Engineer: The target is riboflavin synthase from the FCB group.

Target sequence: MFTGIVEEVGKIDNIIQRGKARIFTVRSKKLIKEIKIGDSIAINGVCLTVFERQTDRFKVEAVEETIKKTNLGDLKTGDLVNLELSLKLEERLGGHIVLGHVDTTGTIKSIKKLKNSWIFEIEFPEKFGRYIISEGSIAVDGISLTVAELDANRFKVSIIPFTWENTNLKFRKVGDRVNLEFDFFGKYVERFLKTMEVKLWREG

Starting minibinder sequence: SPLDLPPDPLESALYFLAILEAFVRAKERRVARVAAGASPGEQRAYAREQLGVPYRYLRLMRALARRLAEERARQ

Modelled complex:
């Protein structure tokens, strides 16, 4: 499970095609001190397993489905990626944990610089619109953000200076493809609230 | 659905609330760690950005569980 808190911006050091899969070598200055072989790490919000580590880098493998479904297929040597090491929440929940999955990709349509923030406008496949809630959360490249505005196939997020400085967003351009993950907890909260509203209506 | 929720509404809400509380506590620690070197103003802004929605979910789910428990007690 991941929080959407980017812990480090890593760098793609090498990419090896292995059949239909790809092996990414990722440079890390901070998280590498905590990373162990077998750990789950989110790279731009994509959960992958570390199978090799060295002093300043680690390796992960992305299967064909992951390459096709996410922006990991767009990565090149030198690209900057958001890193988050997984939570150990499984120990407290008896080893049953839900790993975050990228639901779809979106495209950056505009970036507007304001005095103390940036507004990113992101286009997404309209069929996913029912999973996005105004004033709710969405993960963009593994960054948990609040939806400021929403229409049929676009949403806007407001980026504060700390998030701009500590994620890959400051290196992104209009036209870039970003990974989107819908708010897992928000879906359940909505279901529970609807159940309560129906029950109260019937009893009142 | 990745969660195996019990069929009873109160048990289901309490089970989900326990998961949500554990997640929010873990997220609080990670926010604090990531922002530790920032100014106090930046720390507060980042916490608001990252924890506002999670805290709203906690408040809603706690209120729901309380109402369900009260309703159960009237039976």
């Amino acid at each position: 499970m991941f929080t959407g808190i980017v812990e480090e911006v890593g760098k793609i050091d090498n990419i090896i095609q292995r059949g239909k899969a790809r092996i990414f070598t990722v440079r890390s200055k901070k998280l590498i001190k905590e990373i162990k072989i077998g750990d789950s790490i989110a790279i731009n919000g994509v959960c992958l397993t570390v199978f090799e580590r060295q002093t300043d880098r680690f390796k992960v493998e992305a299967v064909e489905e992951t390459i096709k479904k996410t922006n990991l297929g767009d990565l090149k040597t030198g690209d900057l990626v958001n890193l988050e090491l997984s939570l150990k929440l499984e120990e407290r929940l008896g080893g049953h944990i839900v790993l975050g999955h990228v639901d779809t990709t979106g495209t950056i349509k505009s970036i507007k610089k304001l005095k103390n923030s940036w507004i990113f406008e992101i286009e997404f496949p309209e069929k996913f619109g029912r999973y996005i809630i105004s004033e709710g959360s969405i993960a963009v490249d593994g960054i948990s953000l609040t939806v400021a505005e929403l229409d049929a196939n676009r949403f806007k997020v407001s980026i504060i200076p700390f998030t701009w400085e500590n994620t890959n967003l400051k290196f992104r351009k209009v036209g870039d493809r970003v990974n989107l993950e819908f708010d897992f907890f928000g879906k359940y909260v909505e279901r529970f609230l609807k159940t309560m509203e129906v029950k109260l209506w019937r009893e009142g | 659905s990745p969660l195996d929720l019990p069929p009873d509404p109160l048990e289901s809400a309490l089970y989900f609330l326990a998961i949500l509380e554990a997640f929010v506590r873990a997220k609080e620690r990670r926010v604090a760690r990531v922002a530790a070197g920032a100014s106090p103003g930046e720390q507060r802004a980042y916490a608001r950005e990252q924890l506002g929605v999670p805290y709203r979910y906690l408040r809603l789910m706690r209120a729901l569980a309380r109402r369900l428990a009260e309703e159960r007690a009237r039976q």

Analyst: All the structures and binding outcomes here are predicted rather than measured.

Engineer: The first candidate changes binder Phe16 to Tyr and Arg33 to Met. Phe16 sits among target Phe185, Tyr188, Val189 and Phe192, and Arg33 pairs with target Glu34. What happens?

Analyst: The pair is predicted to weaken binding, so the starting design remains the incumbent. Tyr16 hydrogen-bonds to the target's Phe185 backbone but leaves Val189, while Met33 trades the salt bridge for contact with target Glu7. Either a hydroxyl in an oily patch or the missing charge could be responsible.

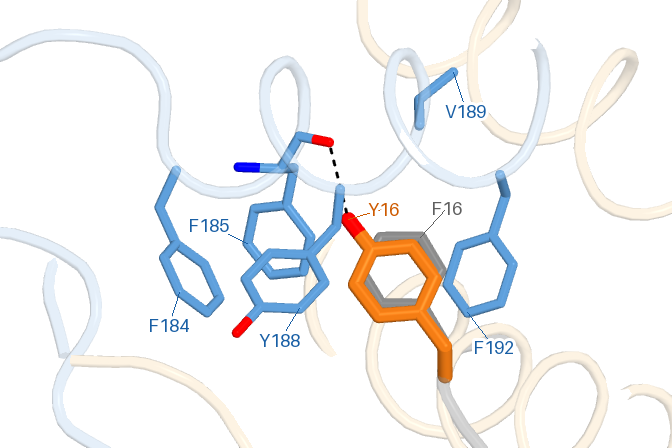
Binder Phe16 to Tyr near target Phe185, Tyr188 and Phe192, with the old side chain gray, the new one orange and target residues blue. Only one of the repeated predictions is pictured each time, with dashes for its possible hydrogen bonds; the discussion ignores those that don't recur across predictions.

Engineer: Next are Ala13 to Ser, Tyr57 to Gly and Met61 to Phe. Ala13 touches target Phe192, and Met61 touches target Val189 and Phe192. Tyr57, in the second helix, hydrogen-bonds to target Asp183 and lies against Phe185, Gly186 and Val189.

Analyst: This comes out far behind in the prediction. Ser13 and Phe61 keep their partners, but Gly57 has no lasting contact, and the binder's N-terminus loosens. Losing the tyrosine ring is the likeliest cause, though it isn't isolated.

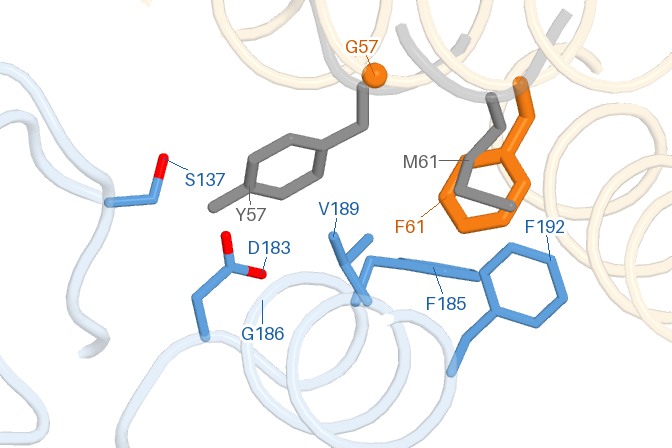
Binder Tyr57 to Gly and Met61 to Phe, with target Asp183, Phe185, Val189 and Phe192.

Engineer: What about Pro2 to Glu? This proline in the binder's N-terminal loop rests against target Phe184.

Analyst: It is predicted to strengthen binding and joins the incumbent. Glu2 forms salt bridges with target Lys187 and Arg191 and hydrogen-bonds to Tyr188, while binder Ser1 loses its bond there. An acid probably suits this positively charged stretch of helix.

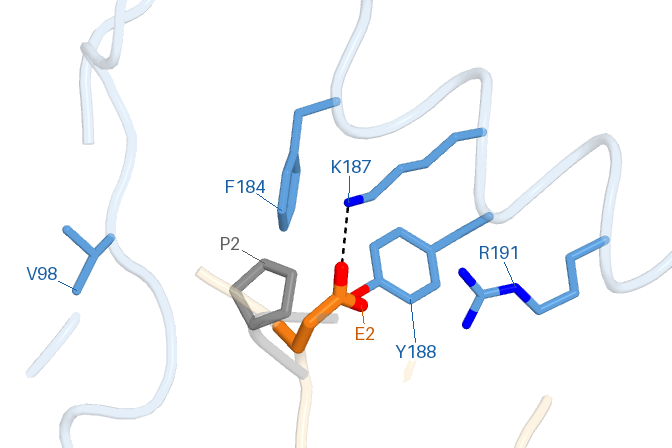
Binder Pro2 to Glu beside target Phe184, Lys187, Tyr188 and Arg191.

Engineer: Now Leu3 to Gln, Tyr15 to Gly and Lys27 to Thr. Leu3 contacts target Phe184 and Tyr188, and Tyr15 grazes target Leu93. Lys27 lies along target Thr3 and Ile5, hydrogen-bonding to Ser144 and the Thr3 backbone.

Analyst: This is expected to be a much weaker binder. Gln3 and Gly15 hold no stable contact, and Thr27 still touches target Thr3 and Ile5 but loses the hydrogen bonds. Both the missing hydrophobic anchor and threonine's shorter reach may contribute.

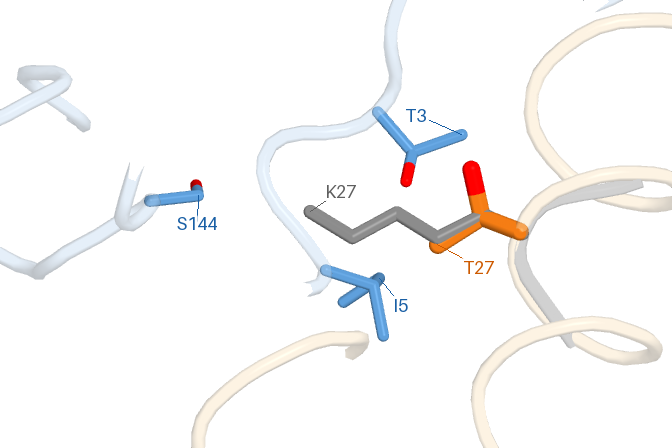
Binder Lys27 to Thr with target Thr3, Ile5 and Ser144.

Engineer: How do Ser12 to Asp, Val53 to Glu and Arg67 to Met fare? The old residues touch target Phe192, Gly136 and Met196, respectively.

Analyst: They are predicted to be very damaging together. Glu53 hydrogen-bonds to target Ser137 but approaches the negatively charged Asp183. Asp12 puts a charge against target Phe192, Met67 only skims target Met196, and binder Leu3 loses its hold. Poorly placed acids plausibly outweigh the new bonds.

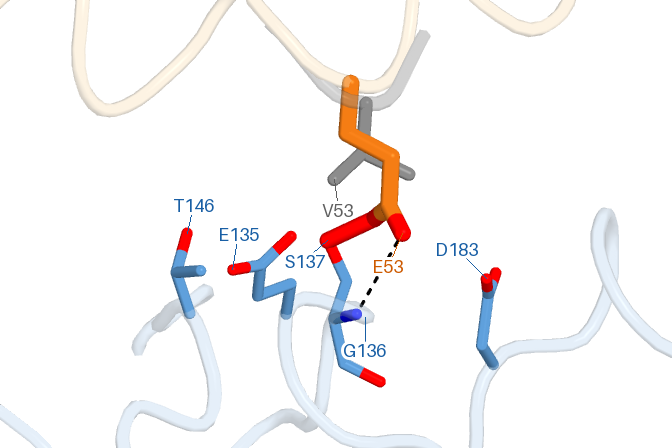
Binder Val53 to Glu near target Gly136, Ser137 and Asp183.

Engineer: Consider Arg30 to Gln with Ala38 to Leu. Arg30, in the first helix, forms salt bridges with target Glu7 and Glu84, bonds to the Leu85 backbone and touches Ile5 and Leu87. Ala38 meets target Phe162.

Analyst: The candidate comes out behind in the prediction. Gln30 hydrogen-bonds to target Thr3 and Glu84, but the salt bridges disappear. Leu38 still meets target Phe162, while binder Ala35 no longer does. The cost could be lost charge pairing or added bulk in the loop.

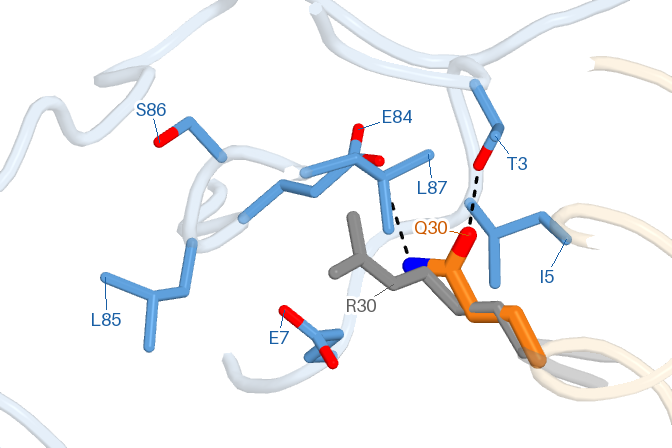
Binder Arg30 to Gln among target Thr3, Ile5, Glu7 and Glu84.

Engineer: And Leu3 to Phe with Tyr57 to Gln? Leu3 leans on target Phe184 and Tyr188, and Tyr57 spans target Asp183, Phe185, Gly186 and Val189.

Analyst: That is predicted to diminish binding sharply. Phe3 keeps leucine's partners. Gln57 retains the hydrogen bond to target Asp183 and contact with Val189, but loses Phe185 and Gly186. This suggests the bond cannot replace the ring, although Phe3 may share the blame.

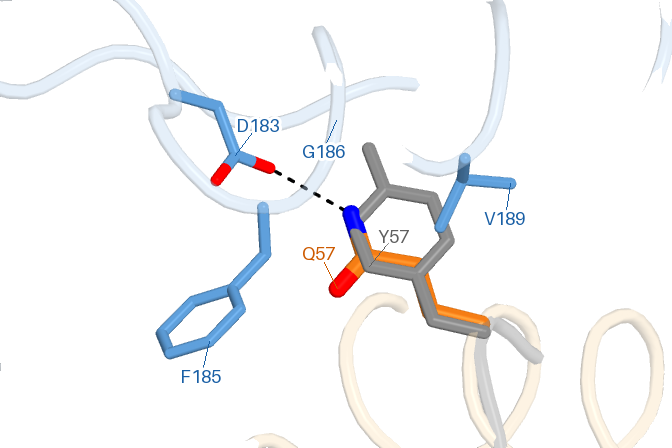
Binder Tyr57 to Gln with target Asp183, Phe185, Gly186 and Val189.

Engineer: What does Phe23 to Tyr do? This first-helix ring touches target Met1, Thr3, Leu89 and Phe185.

Analyst: It is predicted to be tolerated, with no clear gain, so the incumbent keeps Phe23. Tyrosine loses target Leu89 but holds the rest, suggesting that the shared ring does most of the work.

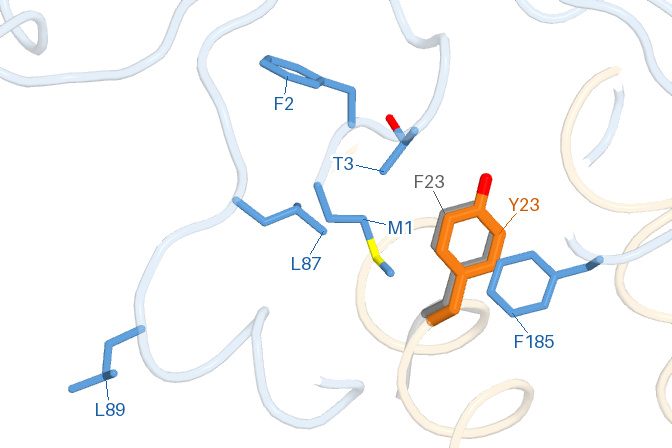
Binder Phe23 to Tyr beside target Met1, Thr3, Leu89 and Phe185.

Engineer: Next come Pro9 to Asn and Leu64 to Ala. Pro9 has no regular partner, while Leu64 lies against target Phe192 and Met196.

Analyst: A weaker binder is expected. Ala64 reaches only target Met196, and Asn9 just brushes target Phe192, which also loses contact with binder Ser12 and Phe16. Thinner coverage of that ring may explain it, despite new contacts elsewhere.

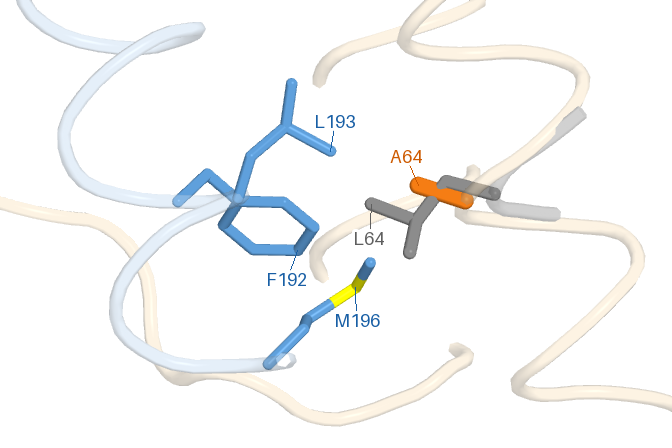
Binder Leu64 to Ala near target Phe192, Leu193 and Met196.

Engineer: What of Ser12 to Ala, Leu60 to Gln and Ala69 to Lys? Ser12 touches target Phe192, Leu60 grazes target Val189 and Leu193, and Ala69 has no consistent contact.

Analyst: The set is predicted to boost binding, and all three carry forward. Ala12 stays on target Phe192, Gln60 settles more fully against target Val189 and Leu193, and Lys69 remains unengaged. Closer packing or alanine's preference for helices could help, but no substitution can be credited alone.

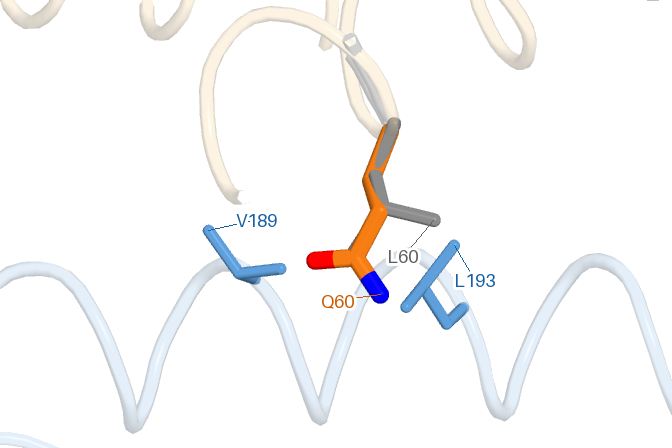
Binder Leu60 to Gln with target Val189 and Leu193.

Engineer: How about Tyr57 to Arg alone? The tyrosine bonds to target Asp183 and covers Phe185, Gly186 and Val189.

Analyst: In the prediction it falls far behind the incumbent. Arg57 makes salt bridges with target Asp183 and Glu190 but loses Phe185, and binder Glu2 loses its salt bridges and hydrogen bond. Charge pairing apparently cannot make up for the aromatic fit.

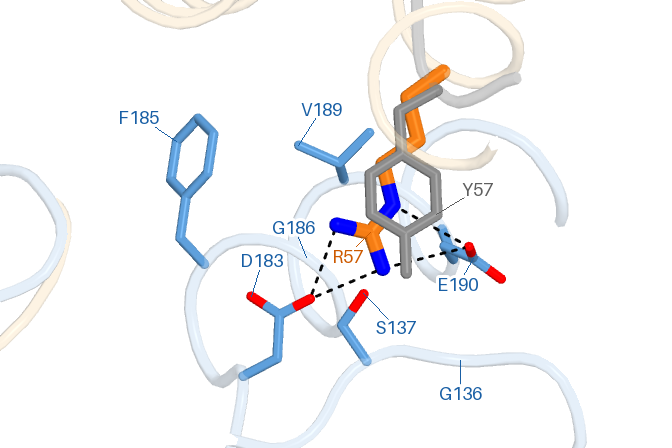
Binder Tyr57 to Arg near target Asp183, Phe185, Val189 and Glu190.

Engineer: Then Pro7 to Asp in the N-terminal loop, with Glu42 to Asp in the second helix? Neither old residue consistently touches the target.

Analyst: These are predicted to be advantageous, and both enter the incumbent. Asp7 finds no partner, and Asp42 only skims target Phe162. Binder Gln50 gains packing with target Ser144, while binder Ala26 leaves target Leu87. The contacts don't explain the gain.

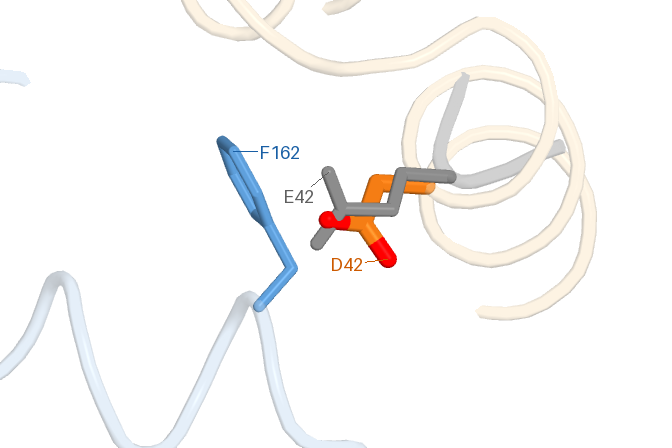
Binder Glu42 to Asp beside target Phe162.

Engineer: What happens with Leu3 to Phe by itself? Leu3 now touches target His96, Phe184 and Tyr188, and its backbone bonds to that tyrosine.

Analyst: It is predicted to weaken binding. Phe3 exchanges target His96 for Ile97 and keeps everything else. Leucine's shape may fit better, though so small a shift in contacts leaves the reason uncertain.

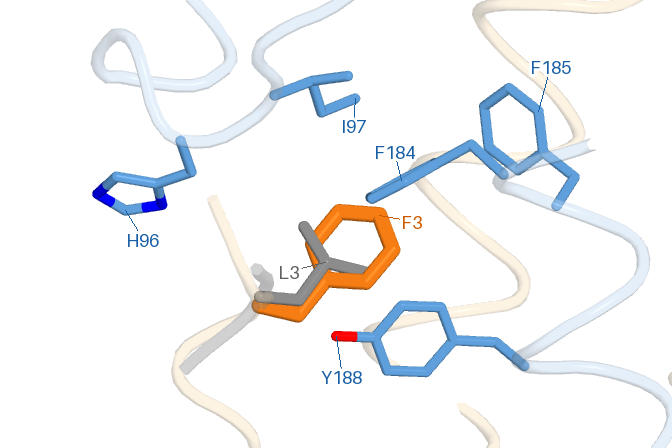
Binder Leu3 to Phe among target His96, Ile97, Phe184 and Tyr188.

Engineer: Take Arg30 to His with Glu49 to Val. Arg30 pairs with target Glu7 and Glu84, while Glu49 touches target Ile160 and hydrogen-bonds to Thr163.

Analyst: The prediction puts this about level, and the incumbent stays. His30 hydrogen-bonds to target Thr3, Glu7 and Glu84, and binder Arg33 gains a salt bridge to target Glu7. Val49 keeps only target Ile160. The rearranged polar contacts may compensate for those lost.

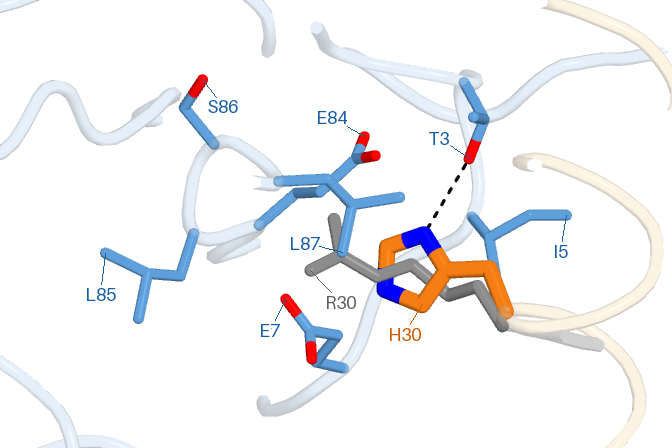
Binder Arg30 to His with target Thr3, Glu7 and Glu84.

Engineer: Suppose Arg30 to His, at that same acidic patch, comes with Glu71 to Arg. Glu71 pairs with target Lys199 but sits near the like-charged Glu203.

Analyst: This combination is predicted to diminish binding. Arg71 pairs with target Glu203 and touches Leu200, giving up Lys199. His30 bonds to target Thr3 and Glu84 but not Glu7, which binder Arg33 again picks up. The reversed charge may cost something, but the previous candidate also differs at binder position 49, so that isn't established.

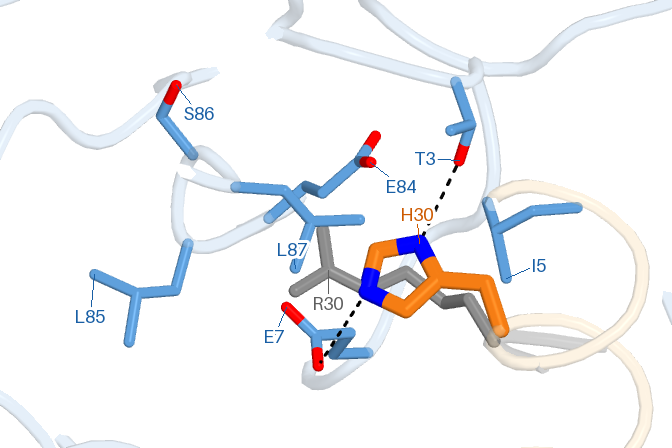
Binder Arg30 to His near target Thr3, Ile5, Glu84 and Leu87.

Engineer: And Leu3 to Ile, Arg30 to Met and Glu49 to Gln? Leu3 contacts target His96, Phe184 and Tyr188, Arg30 bridges target Glu7 and Glu84, and Glu49 meets target Ile160 and Thr163.

Analyst: This candidate is expected to be a weaker binder. Ile3 swaps target His96 for Ile97, and Gln49 bonds to the target's Ser158 backbone instead of Thr163. Met30 lies against target Ile5, Glu7 and Leu87 without polar bonds. That loss may matter even though binder Arg33 pairs with target Glu7, but the effects can't be separated.

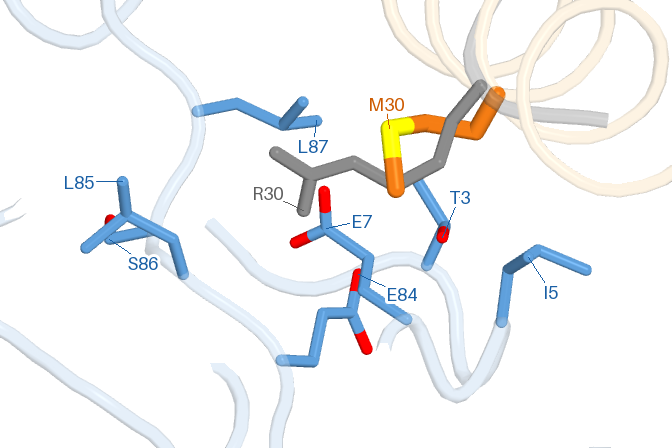
Binder Arg30 to Met with target Ile5, Glu7, Glu84 and Leu87.

Engineer: Which design is best overall?

Analyst: The incumbent carrying Pro2 to Glu, Pro7 to Asp, Ser12 to Ala, Glu42 to Asp, Leu60 to Gln and Ala69 to Lys. It comes out far ahead of the start in the prediction, with a confidently modelled interface.

Final sequence: SELDLPDDPLEAALYFLAILEAFVRAKERRVARVAAGASPGDQRAYAREQLGVPYRYLRQMRALARRLKEERARQ

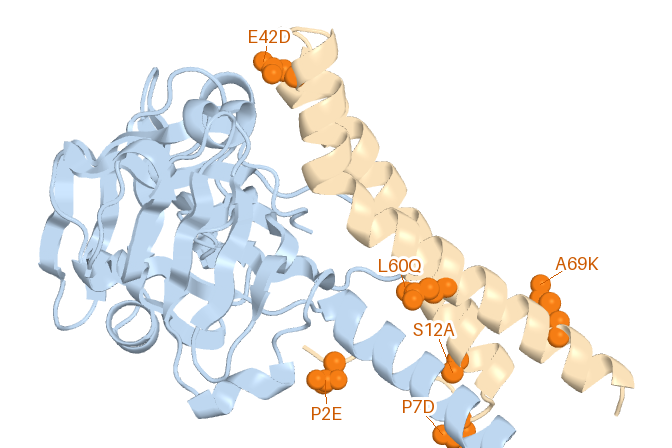
The final complex, with the target pale blue, the binder pale orange and side chains that differ from the start as orange spheres.

Engineer: So what does this target want from a binder?

Analyst: The predictions favor hydrophobic coverage of the target helix bearing Phe185, Tyr188, Val189 and Phe192, supplied by binder residues including Phe16, Met61 and Leu64. Binder Tyr57 appears especially important, combining a ring with a bond to target Asp183. In the binder's N-terminal loop, they favor leucine at position 3 and glutamate at position 2, near target Lys187.

Along the binder's first helix, they point to an aromatic ring at 23 and, less certainly, a long hydrogen-bond donor at 27 and a side chain at 30 that bonds to both target Glu7 and Glu84. They argue against replacing binder Tyr57 or enlarging Leu3 to Phe. On evidence from combined substitutions only, they also discourage shrinking binder Leu64 or placing acids beside target Asp183 and Phe192.